Engineer: The target is a DUF3224 domain-containing protein from Gammaproteobacteria.

Target sequence: MQLSGSFEITLEPQQDEQSPAGRMLINKQYSGGLEGVGIGQMLSKRTEAGASVYAAIEEFEGKVNGKQGSFSLFHTGQMSASSQELNIMIVEGSGSGALEGITGTLAITQSGGAHAYTFEYSL

Starting minibinder: DVIEEALEALRRTAERAEERTGLKAYVFAAPVEGIPSVLLYLPSRDGDRAYVFMLPFNSKGEANEFFFNMPAEEFEREFRRR

Predicted starting complex, target first:
């Protein structure tokens, strides 16, 4: 099954600058096929060679095609001069409510001045 | 113009980040590793780090999202000079 929509994101850097990896809270307000809020914690790093990575755990609470529940998303992102990869997947076993047993992935794009997404899932 | 559309989206994100944190946020277009991109920069409270949300564009003009952070002095040198 496939849904699409957009989100707005709020970013909040965290005050632990002694840590070698940067840390940020993210808040996503989802509209469209997903309706709800994702609250995430993100770590990132950039090397002197210009390679960047980030990883995040995001907790979604809201509706998937009108079905109310929650689940977790695991983000991995990698970028360098030669590659860009972003993978966002539902953490197996994290679904609750009407979303119990949900599996899937999220892909992000930019469309019409919006942070757009495509959500592929199974229940 | 896909870059101008992405700049508009990040300006809204910057406004929310400024409201949340009380810190000044900056939005601009710049290449990252040779890839056309739009960047949102947030300084750390002590000013020593740059936290970056970026939208790099692929060859089809579709953007993804990535995050990184780096020393603010290096960020200014690498990305803010045009």
């Amino acid at each position: 099954m496939q849904l699409s929509g957009s989100f707005e994101i709020t970013l909040e850097p965290q005050q632990d600058e002694q840590s070698p990896a940067g840390r940020m809270l993210i808040n996503k307000q989802y509209s469209g096929g997903l309706e709800g809020v994702g609250i995430g914690q993100m770590l990132s790093k950039r090397t002197e060679a210009g390679a960047s990575v980030y990883a995040a755990i995001e907790e979604f609470e809201g509706k998937v095609n009108g079905k109310q529940g929650s689940f977790s998303l695991f983000h991995t992102g990698q970028m360098s001069a030669s590659s860009q990869e972003l993978n966002i997947m539902i953490v197996e076993g994290s679904g609750s409510g009407a979303l119990e047993g949900i599996t899937g992935t999220l892909a992000i794009t930019q469309s019409g001045g919006a942070h757009a997404y495509t959500f592929e899932y199974s229940l | 113009d896909v870059i101008e559309e992405a700049l508009e989206a990040l300006r809204r994100t910057a406004e929310r980040a400024e409201e949340r944190t009380g810190l000044k946020a900056y939005v601009f277009a710049a290449p990252v590793e040779g890839i056309p991109s739009v960047l949102l920069y947030l300084p750390s409270r002590d000013g020593d780090r740059a936290y970056v949300f970026m939208l790099p564009f692929n060859s089809k003009g579709e953007a993804n999202e990535f995050f990184f952070n780096m020393p603010a002095e290096e960020f200014e040198r690498e990305f803010r000079r045009r």

Analyst: All structures and binding effects here come from computation, not measurement.

Engineer: The first design combines A9S, F67Y, N69V and E78Q. In helix 1, Ala9 grazes target Gly113. In strand 4, Phe67 packs on target Leu11, Ile26, Met42 and Tyr54, and Asn69 hydrogen-bonds to target Ser44. Glu78, in helix 2, forms a salt bridge with target Arg46. Is the set favourable?

Analyst: It is predicted to be favourable and becomes the baseline. Ser9 hydrogen-bonds to the target's Gly113 backbone. Tyr67 keeps those contacts except Leu11, Val69 meets target Gly22 while its backbone bonds to Ser44, and Gln78 gives up the salt bridge. Added bonding and packing may outweigh that loss, but no single substitution can take the credit.

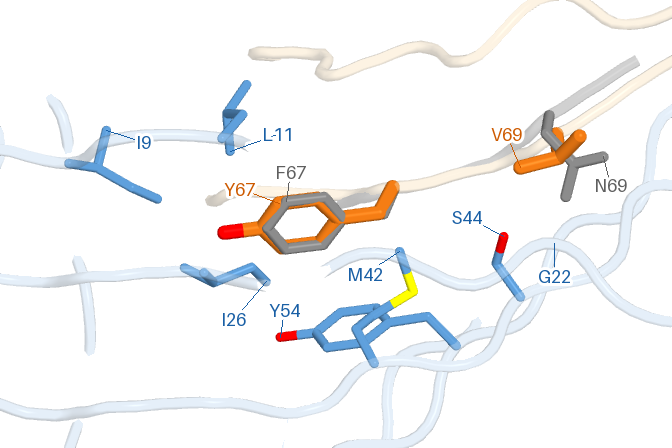
F67Y and N69V near target Gly22, Ile26, Met42, Ser44 and Tyr54, with old side chains gray, new ones orange and target residues blue. Each close-up shows one of several predicted models, with close polar atoms joined by dashes; a bond that most other predictions lack is treated as absent in the text.

Engineer: Ala17, in helix 1, only brushes target Leu11. What does A17S do?

Analyst: Predicted binding is enhanced, so Ser17 joins the baseline. It packs on Leu11 and hydrogen-bonds to its backbone. A small hydroxyl probably suits the exposed backbone of this target strand.

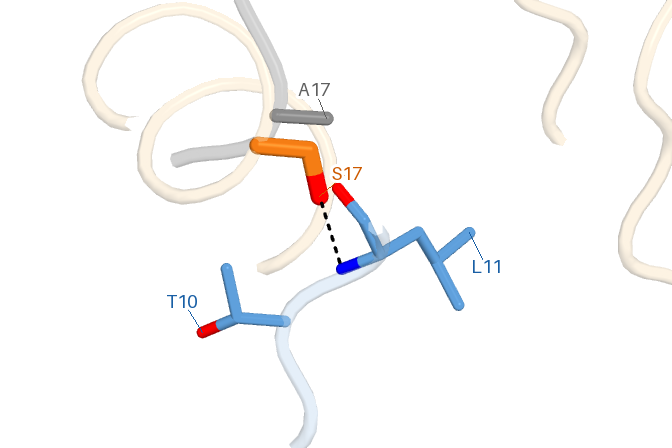
A17S beside target Thr10 and Leu11.

Engineer: Tyr67 now rests on target Ile9, Met24, Ile26, Met42 and Tyr54. How would you label the reversal, Y67F?

Analyst: Neutral in the prediction, so Tyr67 stays. Phenylalanine touches the same residues, suggesting that this hydrophobic patch needs the ring more than the hydroxyl.

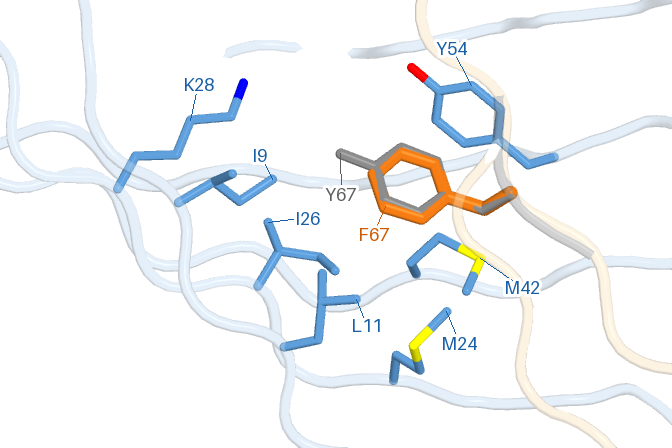
Y67F among target Ile9, Met24, Ile26, Met42 and Tyr54.

Engineer: Next come V2P, P31E, P43L and Q78L. Val2, in helix 1, grazes target Gly112, and Gln78 grazes target Arg46. Pro31 and Pro43, in strands 1 and 2, make no lasting contact. How does this compare with the baseline?

Analyst: It retains the predicted binding, and the baseline stands. None of the new residues holds a steady contact, so these positions probably contribute little directly.

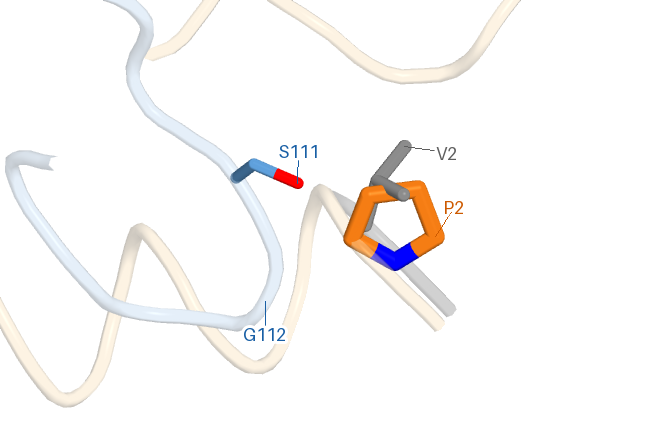
V2P near target Ser111 and Gly112.

Engineer: Is V2P alone, replacing that faint touch on target Gly112, favourable or unfavourable?

Analyst: Neither; it looks neutral in the model, and Val2 stays. Proline makes no stable contact, and the start of a helix generally tolerates it.

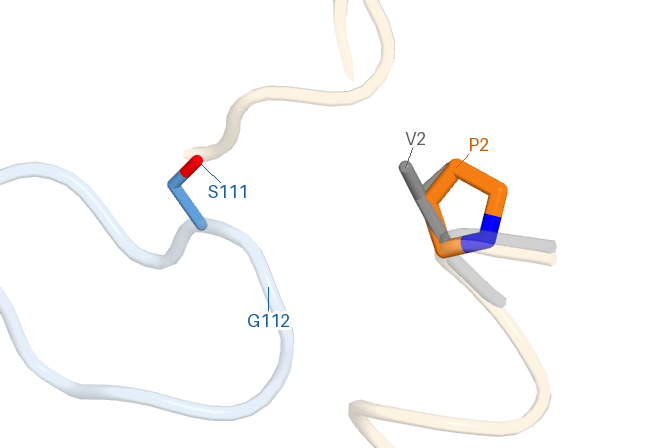
V2P on its own, near target Ser111 and Gly112.

Engineer: Asn64, in strand 4, packs against target Leu86. What follows from N64T?

Analyst: Enhanced binding is predicted, and Thr64 is carried forward. It only skims target Leu86, Ile108 and Gln110, so its own contacts don't explain the gain. Threonine favours strands and may steady this one. Elsewhere, binder Ile35 gains packing on target Gln84, and binder Leu55 on target His115.

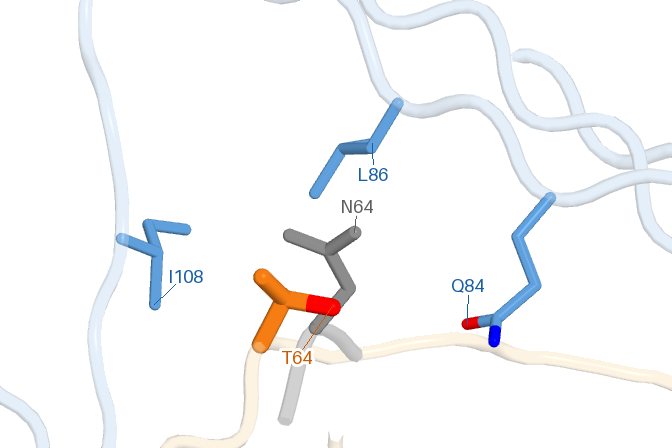
N64T near target Gln84, Leu86 and Ile108.

Engineer: Tyr51, in strand 3, lies against target Pro13, Gly22 and Met24 and hydrogen-bonds to the Gln14 backbone. Which label fits Y51A?

Analyst: Detrimental, by prediction, so Tyr51 remains. Alanine reaches only Pro13. Losing both the ring's broad packing and the hydrogen bond is the likely cost.

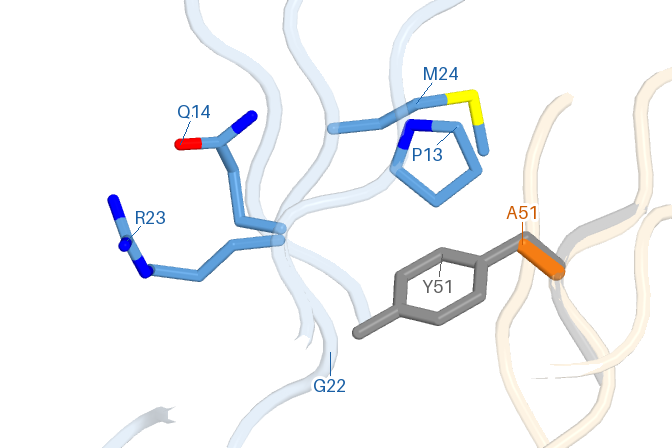
Y51A facing target Pro13, Gln14, Gly22 and Met24.

Engineer: Ser17 packs on target Leu11 and bonds to its backbone. Where does S17L stand against the baseline?

Analyst: Its predicted binding falls far short, and serine is kept. Leucine still touches Leu11 but cannot make that bond. Nearby, binder Thr13 loses its hold on target Ile9 and Leu11, and binder Thr21 on target Glu12, so the extra bulk may displace the helix.

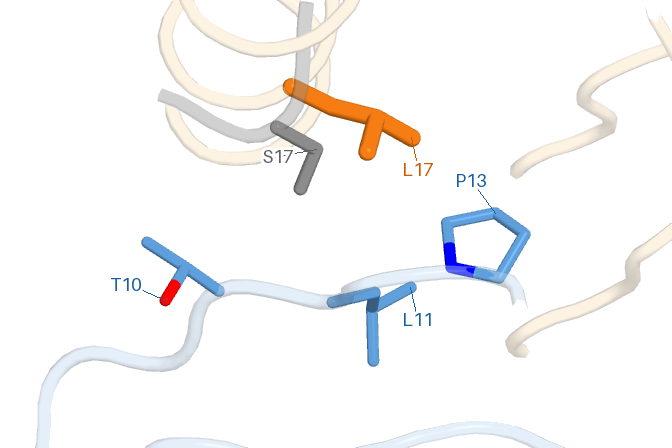
S17L beside target Thr10, Leu11 and Pro13.

Engineer: Arg20, in helix 1, packs on target Thr10 and forms a salt bridge with Glu12. Is R20K favourable?

Analyst: It is predicted to make little difference, so Arg20 stays. Lysine packs on both residues without the salt bridge, which suggests that pairing is not decisive.

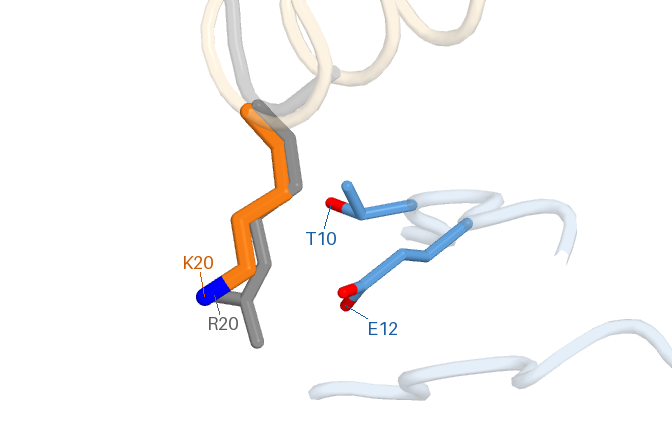
R20K next to target Thr10 and Glu12.

Engineer: Val69 touches target Gly22, and its backbone bonds to target Ser44. What is the consequence of V69F?

Analyst: Computed binding is essentially unaltered, and Val69 is kept. Phenylalanine packs on target Ala21 and Gly22, and the backbone now bonds to target Arg46. Binder Tyr51 loses its bond to target Gln14, so gains and losses may cancel.

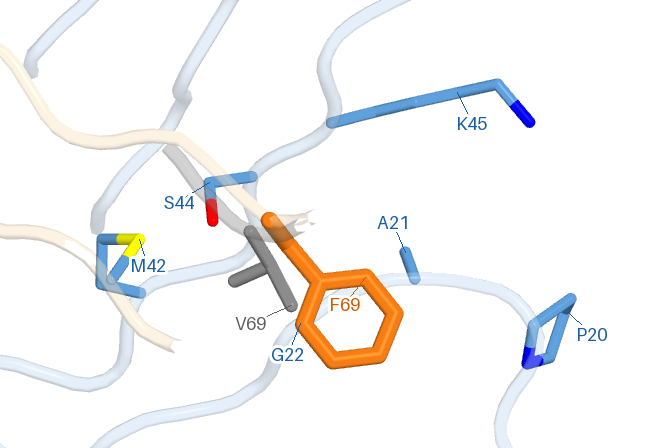
V69F near target Ala21, Gly22 and Ser44.

Engineer: Pro56, in strand 3, sits against target Met79. Your label for P56T?

Analyst: Detrimental in the model, so proline stays. Threonine still packs on Met79, but the backbone bond between binder Ala63 and target Gln110 disappears. Proline's rigidity may help position the neighbouring strand.

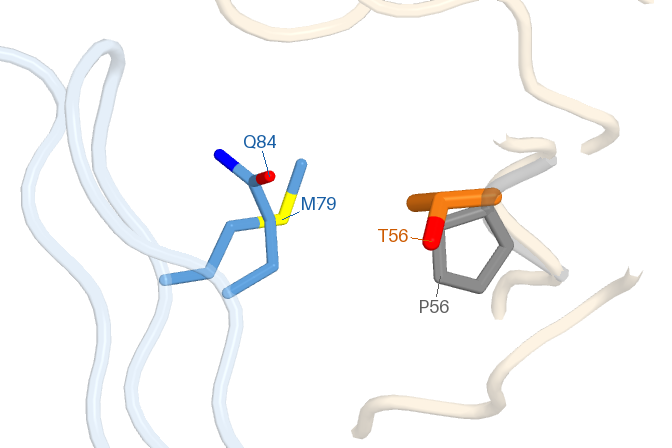
P56T beside target Met79 and Gln84.

Engineer: Now take E5P, A6L, S17N and L42Y together. In helix 1, Glu5 packs on target Gly112 and bonds to its backbone, Ala6 grazes target Gln110, and Ser17 bonds to target Leu11. Leu42, in strand 2, packs on target Leu11 and Pro13. Does this match the baseline?

Analyst: It is predicted to fall short, and none is adopted. Pro5 loses the hydrogen bond, Leu6 packs on Gln110, Asn17 keeps the Leu11 bond, and Tyr42 contacts only Pro13. Binder Thr13 and Arg16 both lose bonds to the target's Ile9 backbone. The helix may be seated less well, though the responsible substitution is unclear.

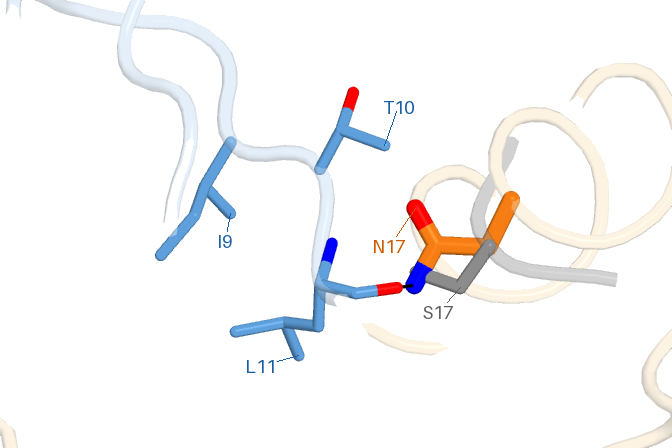
S17N beside target Ile9, Thr10 and Leu11.

Engineer: Ala63, in strand 4, packs on target Gln110, and their backbones hydrogen-bond. Is A63L favourable or unfavourable?

Analyst: Neither, according to the prediction, so Ala63 remains. Leucine preserves both interactions, probably because backbone pairing depends little on this side chain.

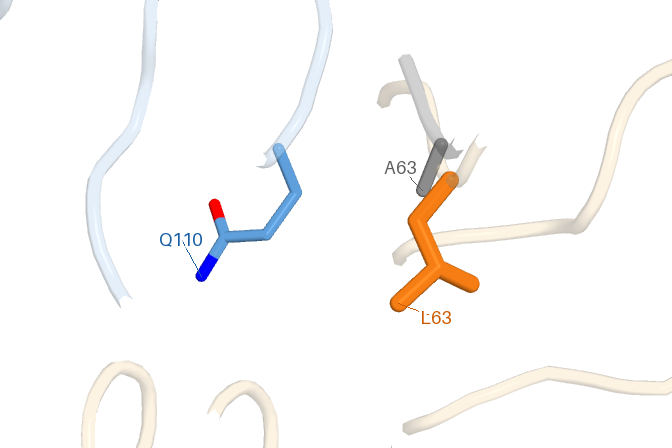
A63L against target Gln110.

Engineer: Phe66, in strand 4, packs on target Ser52, Val53, Tyr54, Gly77, Gln78 and Met79. What does F66W do to binding?

Analyst: Predicted binding is greatly reduced, and Phe66 stays. Tryptophan loses Ser52 and Val53 and reaches target Gln84 instead, while several helix 1 contacts change. The larger ring probably cannot settle into the same hollow.

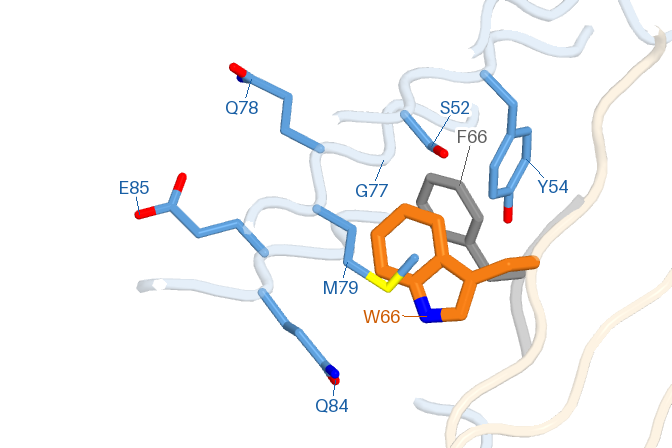
F66W among target Ser52, Tyr54, Gly77, Gln78, Met79 and Gln84.

Engineer: Glu5 touches target Gly112 and bonds to its backbone. How would you label E5D?

Analyst: Neutral, as computed, so Glu5 is kept. The shorter aspartate still packs on Gly112 without the hydrogen bond, which therefore seems dispensable.

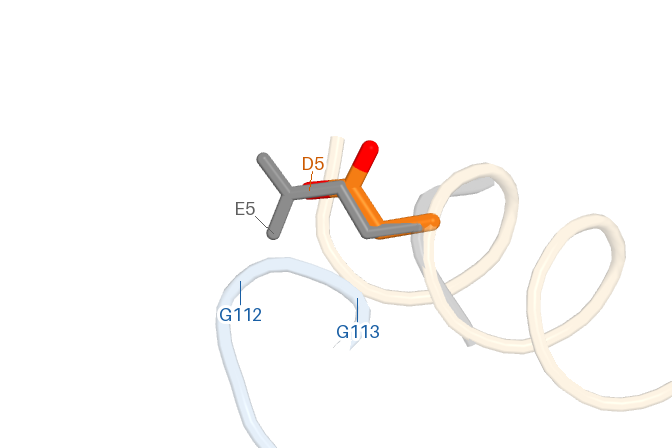
E5D near target Gly112 and Gly113.

Engineer: Consider E5I, R16A, E65K and F66Y. Glu5 bonds to target Gly112. Arg16, in helix 1, pairs with target Glu8, bonds to the Ile9 backbone and packs on Thr10. Glu65, in strand 4, pairs with target Lys28 and touches Ile108, while Phe66 fills the hollow by target Tyr54. How does this compare?

Analyst: It falls far short in the prediction, and the baseline holds. The model finds no reliable binding arrangement, so new contacts cannot be described. Removing Arg16's interactions, placing a positive charge near Lys28 and adding a hydroxyl to Phe66 could each contribute, but their effects cannot be separated.

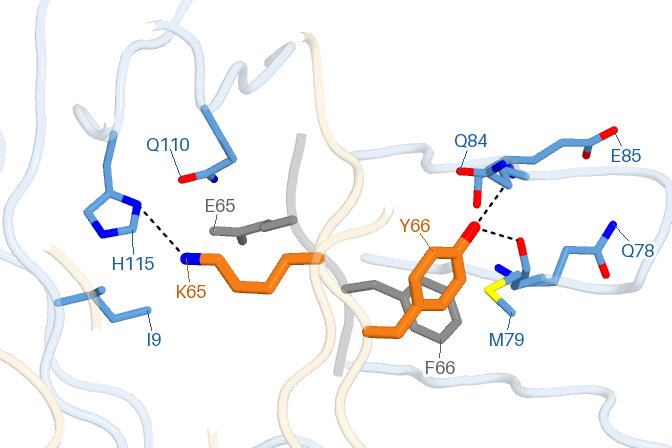
F66Y and E65K, drawn with target Ile9, Gln78, Met79, Gln84, Gln110 and His115.

Engineer: Phe53, in strand 3, packs on target Ile9, Leu11 and His115. Is F53E favourable?

Analyst: It is predicted to be unfavourable, so Phe53 stays. Glutamate hydrogen-bonds to His115 but abandons Ile9 and Leu11. A charged group is probably a poor replacement for a ring on those hydrophobic side chains.

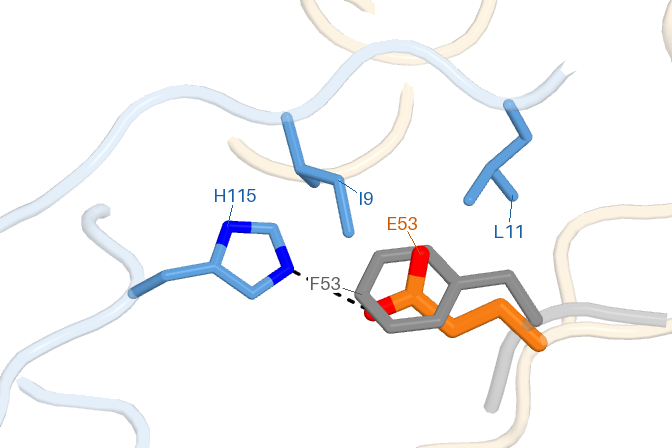
F53E facing target Ile9, Leu11 and His115.

Engineer: Which design is best overall?

Analyst: The one carrying A9S, A17S, N64T, F67Y, N69V and E78Q. It is predicted to bind far better than the start, with a confidently modelled interface.

Final sequence: DVIEEALESLRRTAERSEERTGLKAYVFAAPVEGIPSVLLYLPSRDGDRAYVFMLPFNSKGEATEFYFVMPAEEFERQFRRR

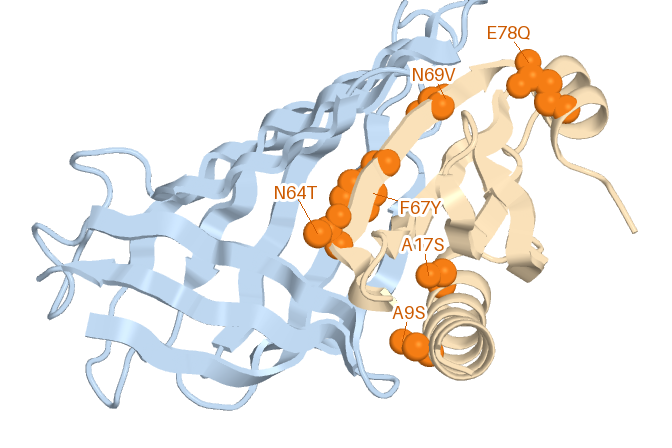
The final complex, with the target pale blue, the binder pale orange and side chains that differ from the start as orange spheres.

Engineer: What does this target want from a binder?

Analyst: The predictions favour aromatic packing across its sheet. That means binder Tyr51 by target Pro13 and Met24, Phe53 on target Ile9 and Leu11, Phe66 between target Tyr54 and Met79, and either tyrosine or phenylalanine at binder position 67, over target Ile26 and Met42.

They also favour a helix that hydrogen-bonds to the backbone of target Ile9 and Leu11, through binder Thr13, Arg16 and a small, polar Ser17. Binder Pro56 and Thr64 are preferred too, perhaps for shaping the strands, while positions 2, 5, 20, 63 and 69 tolerate the single substitutions tried.

The changes to avoid, on these predictions, are hydrophobic bulk at binder position 17, a larger ring at 66, trimming the ring from 51, a negative charge at 53 and giving up the proline at 56.